Shaping a minibinder for 17114_t:CDS:1

A tryptophan at the very end of the chain marks the binding site on 17114_t:CDS:1, a protein from Glomeromycetes. Near it, the target's strands present nonpolar side chains among acidic residues and a pair of glycines. The binder is a helical miniprotein of 64 residues. All structures and binding effects here are computed, and none is measured.

Target sequence: MSVETSVSAPPPPISRYGNINSIKPIPIQRSGTLTIKELRPWIRGFDITCIILQHLSRRILKTQQEVELHSFLVADETAVCTLVIWENGQHYRGGDIIHITHGETRVHEGSLELTVNKNFGKIKIIDW

Starting binder: LSDLALFLLFLFNSGNPEQLRRFADQMSEEDRDFFLKILAAAGGGNGRALFRLLIEYFRRRRRR

A model of the two together, with the target as the first chain:
Amino acid sequence: MSVETSVSAPPPPISRYGNINSIKPIPIQRSGTLTIKELRPWIRGFDITCIILQHLSRRILKTQQEVELHSFLVADETAVCTLVIWENGQHYRGGDIIHITHGETRVHEGSLELTVNKNFGKIKIIDW
Amino acid sequence: LSDLALFLLFLFNSGNPEQLRRFADQMSEEDRDFFLKILAAAGGGNGRALFRLLIEYFRRRRRR
């Protein structure tokens, strides 16, 4: 996530160009169950249930430790979106019904992505 | 992308029923039946039925 910079401390009103910064998306806590249509960028803490339509990609991140990152197309009754899973992504396939707790959203390359909080999030395959 | 994924993307983004019906008519008889039911559920605002249809689509394919 990139951080926008802004002008250093004013005495006068300051343009957003310069040394004053700390402008970055502040995630909004959004508890409760959401549908995909209700998702907005940079929210966290929600529950969501969806079905995996298909696997999209697998990437291995080698920056610190080898981590498999899997992307899936998922749907519910309202919309379709991309889900990115950082752990155990090889266990999921088309047709799996999943329930996510502590879901999060981000913007990646201009597109909204659904993901799961690394510390508190859980993904369960459920029998609906 | 699979046919189901493409159908749902068209459904939720464009919403043109005639194009969606033509898409479904190009599928196998079994898939066409599911796609037309999905279209009807969406048009009626019946999200529960729509989600149930999605689940059933995959369950039938897994049992074969």

The starting binder meets the target mainly through helices 1 and 4, the latter reaching that tryptophan, Trp128. Every mutation is in the binder, and each variant is made from and compared with the best design so far.

1. What do L4K, F51H and I55R do to affinity? Binder Leu4 in helix 1 grazes target Leu53. In helix 4, Phe51 rests on target Thr49, Cys50, Ile51, Asp76 and Trp128, and Ile55 on target Ile97 and Trp128. Result: They lower predicted affinity sharply, and no reliable binding position emerges. Polar and charged side chains probably suit this largely nonpolar patch poorly.

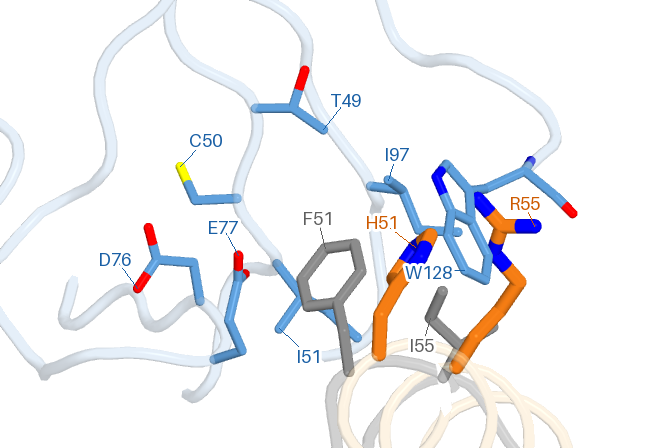
F51H and I55R, laid onto the earlier pose near target Ile51, Ile97 and Trp128, with old side chains gray, new ones orange and target residues blue. The close-ups each come from a single predicted structure, whose polar contacts are dashed; some don't hold up in repeat predictions, and the text doesn't count them.

2. Do L1F, L8I, F12L and F58H strengthen or weaken the complex? Binder Leu1 brushes target Gln54, Leu56 and Leu73. In helix 1, Leu8 meets target Leu53, and Phe12 covers target Glu77 through Val80. Phe58 in helix 4 lies against target Ile51, Leu53, Gly94 and Gly95. Result: They greatly weaken the modelled complex, leaving its arrangement uncertain. Losing two broad nonpolar rings is a plausible cause.

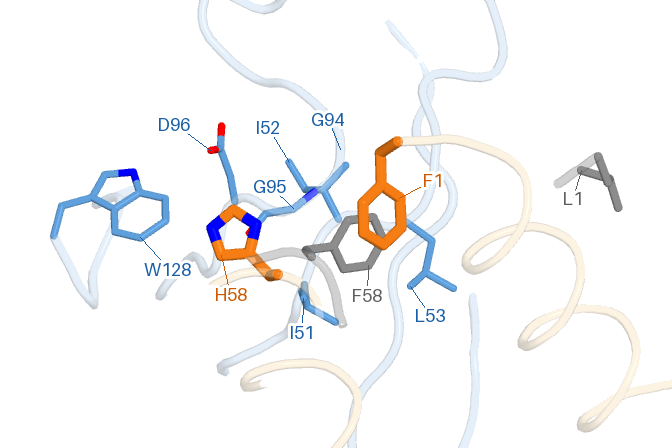
F58H and L1F, with target Ile51, Leu53, Gly94 and Gly95.

3. L4I, S14G and L54M: keep or toss? Binder Leu4 grazes target Leu53, Ser14 in a binder loop has no steady partner, and Leu54 in helix 4 touches target Ile51. Result: Keep; predicted binding improves, and all three carry forward. Binder Met54 reaches target Asp76 as well as Ile51, and binder Ala5 now meets target Leu53. The new Ile4 and Gly14 make no lasting contact. Flexible methionine may fit the surface better, though its share cannot be separated.

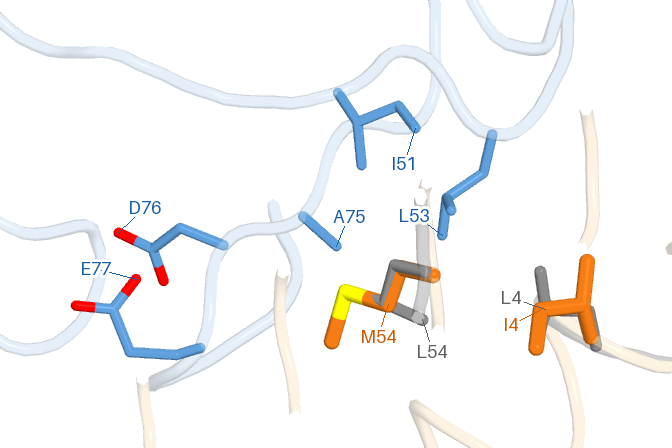
L54M and L4I, with target Ile51, Leu53 and Asp76.

4. True or false: would S2N, A5E, L50R and I55M boost affinity? Ser2, in the binder's opening loop, hydrogen-bonds to target Gln54, and Ala5 in helix 1 meets target Leu53. In helix 4, Leu50 leans on target Glu77, and Ile55 on target Ile97 and Trp128. Result: False; expected affinity falls steeply, and the binder cannot be placed with confidence. A charged glutamate beside the target's leucine may be part of the cost.

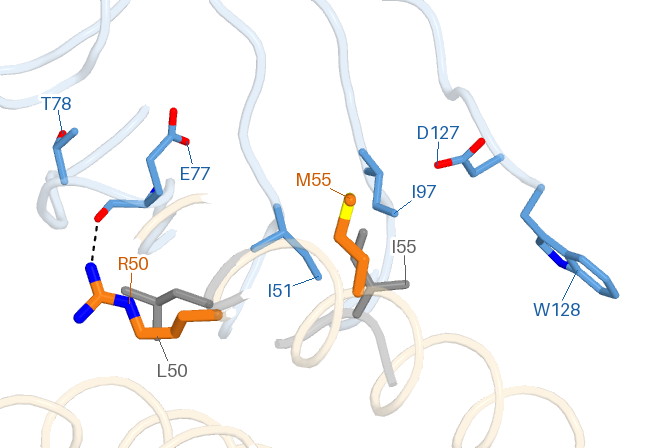
I55M and L50R, with target Glu77, Ile97 and Trp128.

5. How do L1H, F12I, R52M and R59K affect affinity? Binder Leu1 skims target Gln54, Leu56 and Leu73, while binder Phe12 spans target Glu77 through Val80. In helix 4, Arg52 grazes target Trp128, and Arg59 forms a salt bridge with target Asp127. Result: Computed affinity drops a long way, with no dependable pose. Isoleucine probably cannot cover the target's loop as a flat ring does, and the arginine changes may add to the loss.

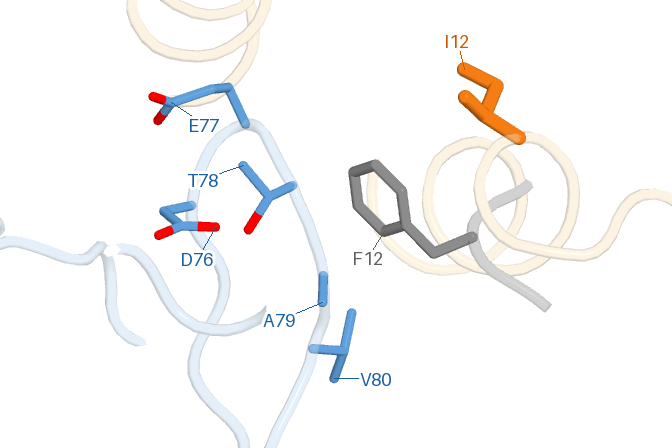
F12I, laid onto the earlier pose beside target Glu77, Thr78, Ala79 and Val80.

6. Is the complex stronger or weaker with S2D, F12L and F51I? Binder Ser2 hydrogen-bonds to target Gln54, binder Phe12 covers target Glu77 through Val80, and binder Phe51 sits among target Cys50, Ile51, Asp76, Ile97 and Trp128. Result: Much weaker in the prediction, which finds no convincing arrangement. Both ring replacements remain nonpolar, suggesting that size and shape matter too.

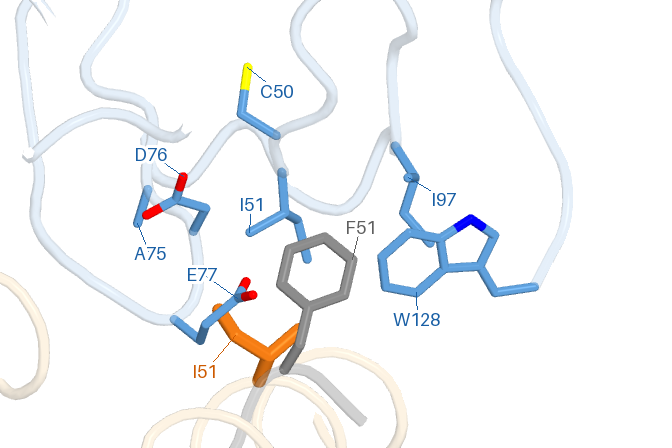
F51I, with target Cys50, Ile51, Asp76, Ile97 and Trp128.

7. A5R, L50F and F58L: keep or toss, binding-wise? Binder Ala5 touches target Leu53, binder Leu50 touches target Glu77, and binder Phe58 lies over target Ile51, Leu53, Gly94 and Gly95. Result: Toss; predicted binding is far worse, and the new contacts are uncertain. Glycines expose backbone that a ring may cover better than leucine can, and arginine may crowd the alanine's space.

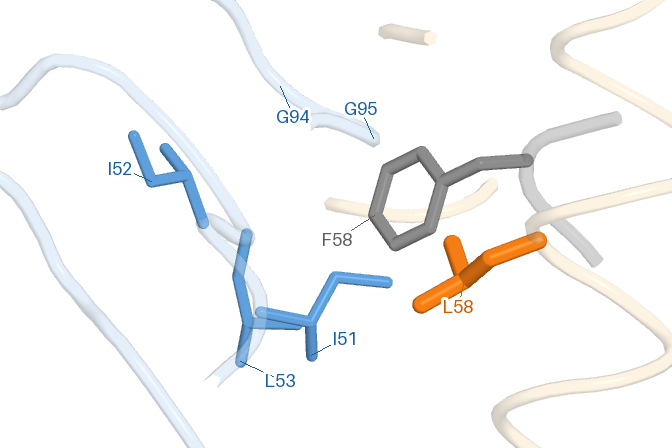
F58L, with target Ile51, Leu53, Gly94 and Gly95.

8. True or false: would L9A, N16S, L50I and R61K raise affinity? Leu9 in helix 1 rests on target Val80, and binder Leu50 on target Glu77. The binder's Asn16, in a loop, and Arg61, in helix 4, have no steady partners. Result: False; predicted affinity stays about level, and the mutations are not carried forward. Binder Ala9 only grazes target Val80, binder Ile50 still meets target Glu77, and binder Arg62 loses its packing against target Arg93. The other new residues stay unengaged. A large side chain at binder position 9 seems dispensable.

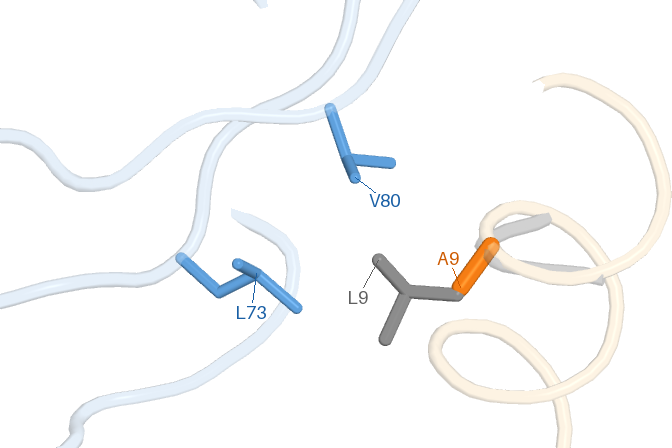
L9A, with target Leu73 and Val80.

9. What do A5S, L9I, N16S and A42N do to affinity? Binder Ala5 meets target Leu53, and binder Leu9 meets target Val80. The binder's Asn16 and Ala42, the latter in helix 3, make no regular contact. Result: They raise predicted affinity, and all four join the best design so far. Binder Ser5 hydrogen-bonds to target Gln54, binder Ile9 stays against target Val80, and the other two remain unengaged. The small hydroxyl pairing with glutamine's amide is a likely benefit, though no variant isolates it.

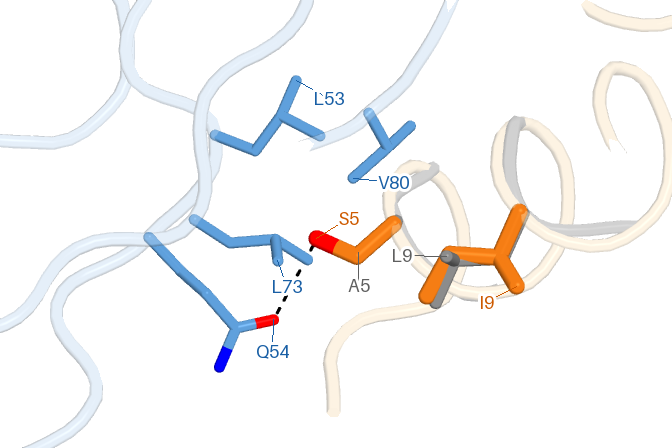
A5S and L9I, with target Leu53, Gln54, Leu73 and Val80.

10. Do N13W, M54F and R59Y strengthen or weaken the complex? Asn13 in helix 1 has no steady partner, binder Met54 lies on target Ile51 and Asp76, and binder Arg59 now just brushes target Trp128. Result: They weaken the computed complex severely, and no trustworthy pose remains. The added rings may be too bulky, but there are no contacts to confirm this.

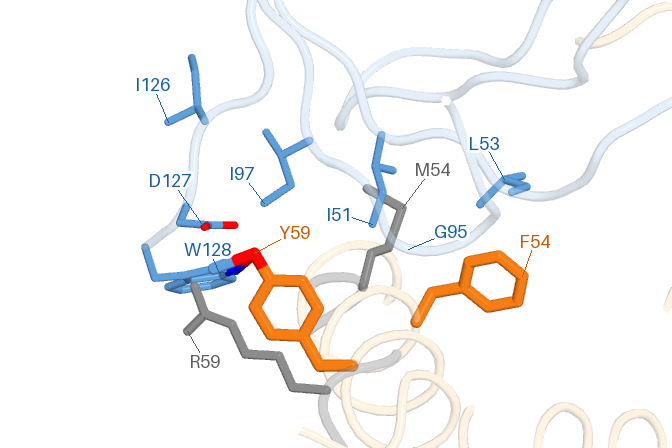
R59Y and M54F, with target Ile51, Asp127 and Trp128.

11. L1Y, F51H and I55M: keep or toss? Binder Leu1 skims target Gln54, Leu56 and Leu73. Binder Phe51 and Ile55 share target Ile97 and Trp128, with the ring also on target Cys50, Ile51 and Asp76. Result: Toss; modelled binding worsens greatly. Binder His51 merely grazes target Glu77, and binder Met55 holds target Ile97 but not Trp128. Binder Arg62 loses its hydrogen bond to the backbone of target Gly94. Binder Tyr1 and Ile9 settle against target Leu56 and Leu73 respectively, apparently too little to offset the losses along helix 4.

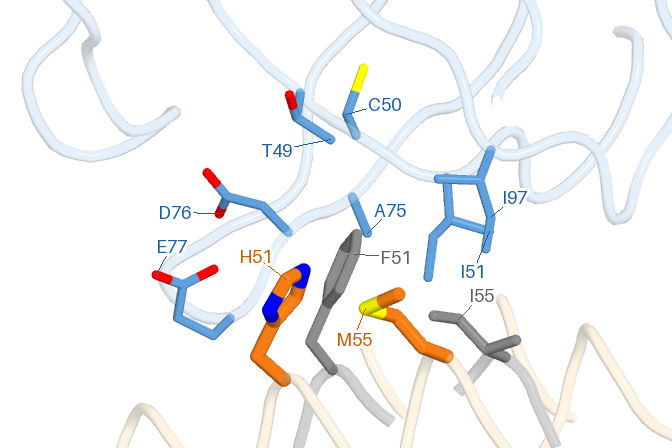
F51H and I55M, with target Ile51, Glu77 and Ile97.

12. True or false: would L8R, L50M and F51L boost affinity? Binder Leu8 rests on target Leu53, binder Leu50 on target Glu77, and binder Phe51 on the patch around target Ile51 and Trp128. Result: False; expected affinity goes far down, and the binder finds no clear seat. Arginine puts charge against a nonpolar residue, while leucine probably underfills the ring's space.

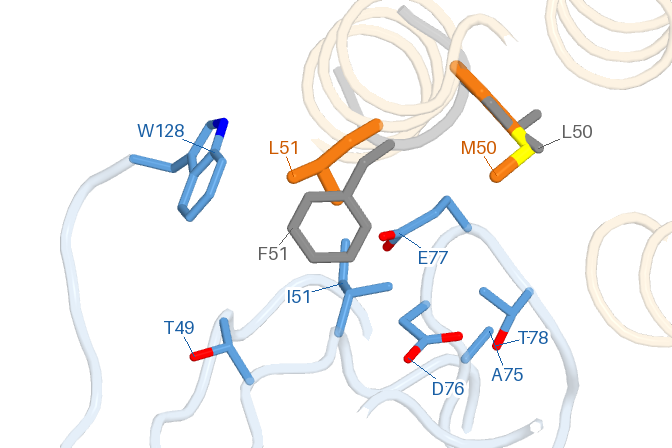
F51L and L50M, laid onto the earlier pose near target Ile51, Glu77 and Trp128.

13. What happens to affinity with L1D, I9L, N13A and F51E? Binder Leu1 brushes target Gln54, Leu56 and Leu73, binder Ile9 meets target Val80, and binder Asn13 has no steady partner. Binder Phe51 occupies the patch around target Ile51 and Asp76. Result: Predicted affinity falls heavily, without a credible pose. Leucine has already served at binder position 9, so a likelier culprit is glutamate, whose charge would face nonpolar residues and an aspartate.

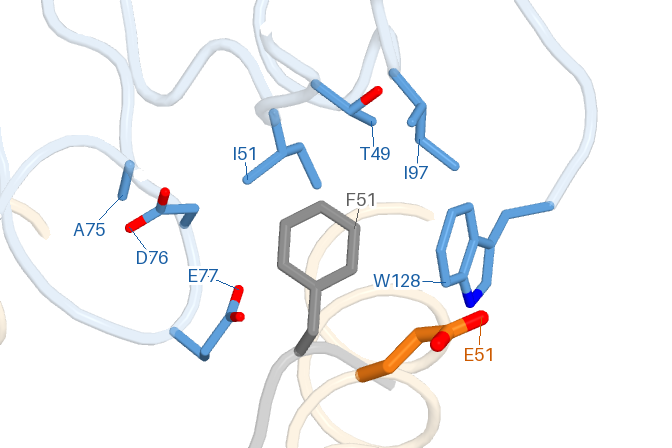
F51E, laid onto the earlier pose near target Ile51, Asp76 and Trp128.

14. Do L1M, L8A and F51Q tighten or loosen the complex? Binder Leu1 grazes target Gln54, Leu56 and Leu73, binder Leu8 meets target Leu53, and binder Phe51 fills the patch around target Ile51 and Trp128. Result: They loosen the predicted complex greatly. Binder Met1 lies against target Gln54, but binder Ala8 only skims target Leu53 and Val80, and binder Gln51 hardly reaches target Glu77. Binder Ile9 trades target Val80 for Leu73, and binder Leu50 loses target Glu77. Removing two nonpolar supports seems to let the binder shift.

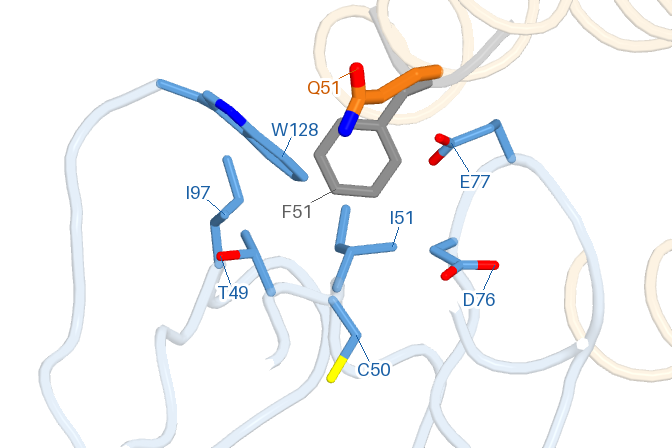
F51Q, with target Ile51, Asp76, Glu77 and Trp128.

15. S2R, S5Q and N13L: keep or toss? Binder Ser2 and Ser5 both hydrogen-bond to target Gln54, while binder Asn13 makes no lasting contact. Result: Toss; computed binding is much worse, and the pose is unresolved. All the interface phenylalanines are retained, which suggests that the short polar side chains matter too, though N13L may contribute.

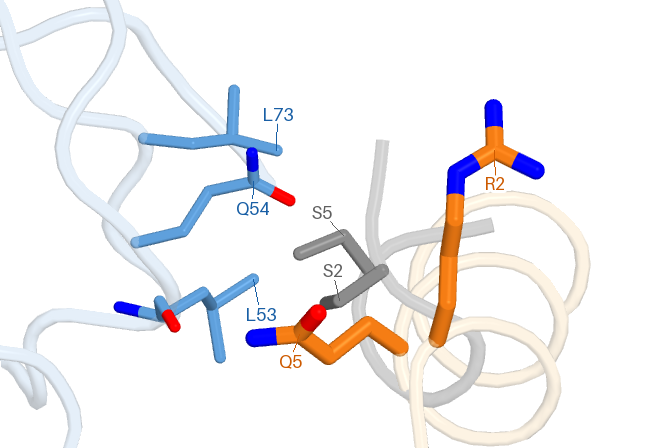
S5Q and S2R, laid onto the earlier pose near target Leu53, Gln54 and Leu73.

16. True or false: would L8Q, L50R and F58Y increase affinity? Binder Leu8 touches target Leu53, binder Leu50 touches target Glu77, and binder Phe58 covers target Ile51, Leu53, Gly94 and Gly95. Result: False; predicted affinity plunges, with no reliable placement. Each mutation adds polarity where a nonpolar side chain sat, which may spoil the packing. As in variant 4, any attraction between arginine and target Glu77 fails to rescue the combination.

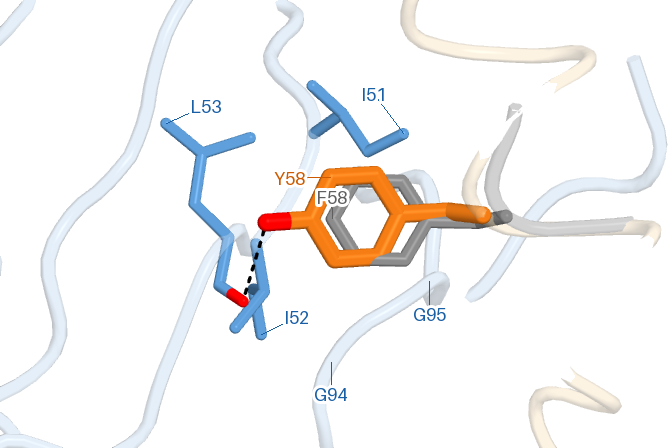
F58Y, with target Ile51, Leu53, Gly94 and Gly95.

The best design overall is variant 9, which is predicted to bind better than the start and has a confidently modelled interface. It carries L4I, A5S, L9I, S14G, N16S, A42N and L54M.

Final binder: LSDISLFLIFLFNGGSPEQLRRFADQMSEEDRDFFLKILAANGGGNGRALFRLMIEYFRRRRRR

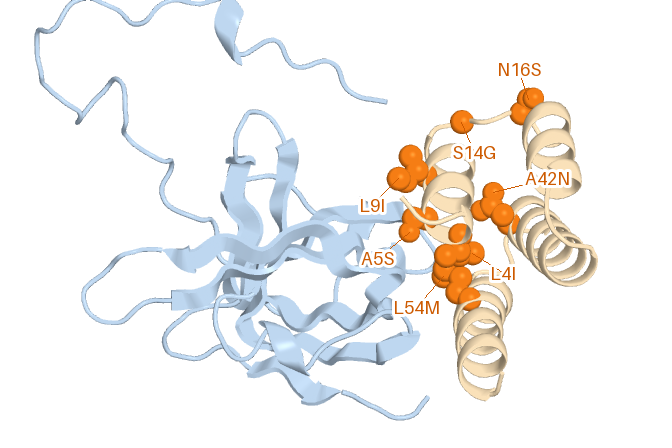
The whole final complex, with the target pale blue, the binder pale orange and side chains that differ from the start as orange spheres.

What does this target want from a binder? The predictions favor three phenylalanines: binder Phe51 against target Ile51, Ile97 and Trp128, binder Phe58 over target Leu53 and the glycine pair, and binder Phe12 across target Glu77 through Val80. Every variant replacing one fares far worse, though always with other mutations present. Around them, the favored binder residues are nonpolar: Leu8, Met54 and Ile55. Binder position 9 appears to accept leucine, isoleucine or alanine, and position 50 leucine or isoleucine.

At the edges, the predictions favor small hydrogen-bonding residues, binder Ser2 and Ser5, beside target Gln54. Binder Arg62, never mutated, forms a salt bridge with target Asp96 and a hydrogen bond to the backbone of target Gly94, despite the like charge of target Arg93 nearby. The predictions argue against smaller or more polar substitutes for the rings, charge against the nonpolar strand residues, long replacements for the serines, and several bulky additions at once.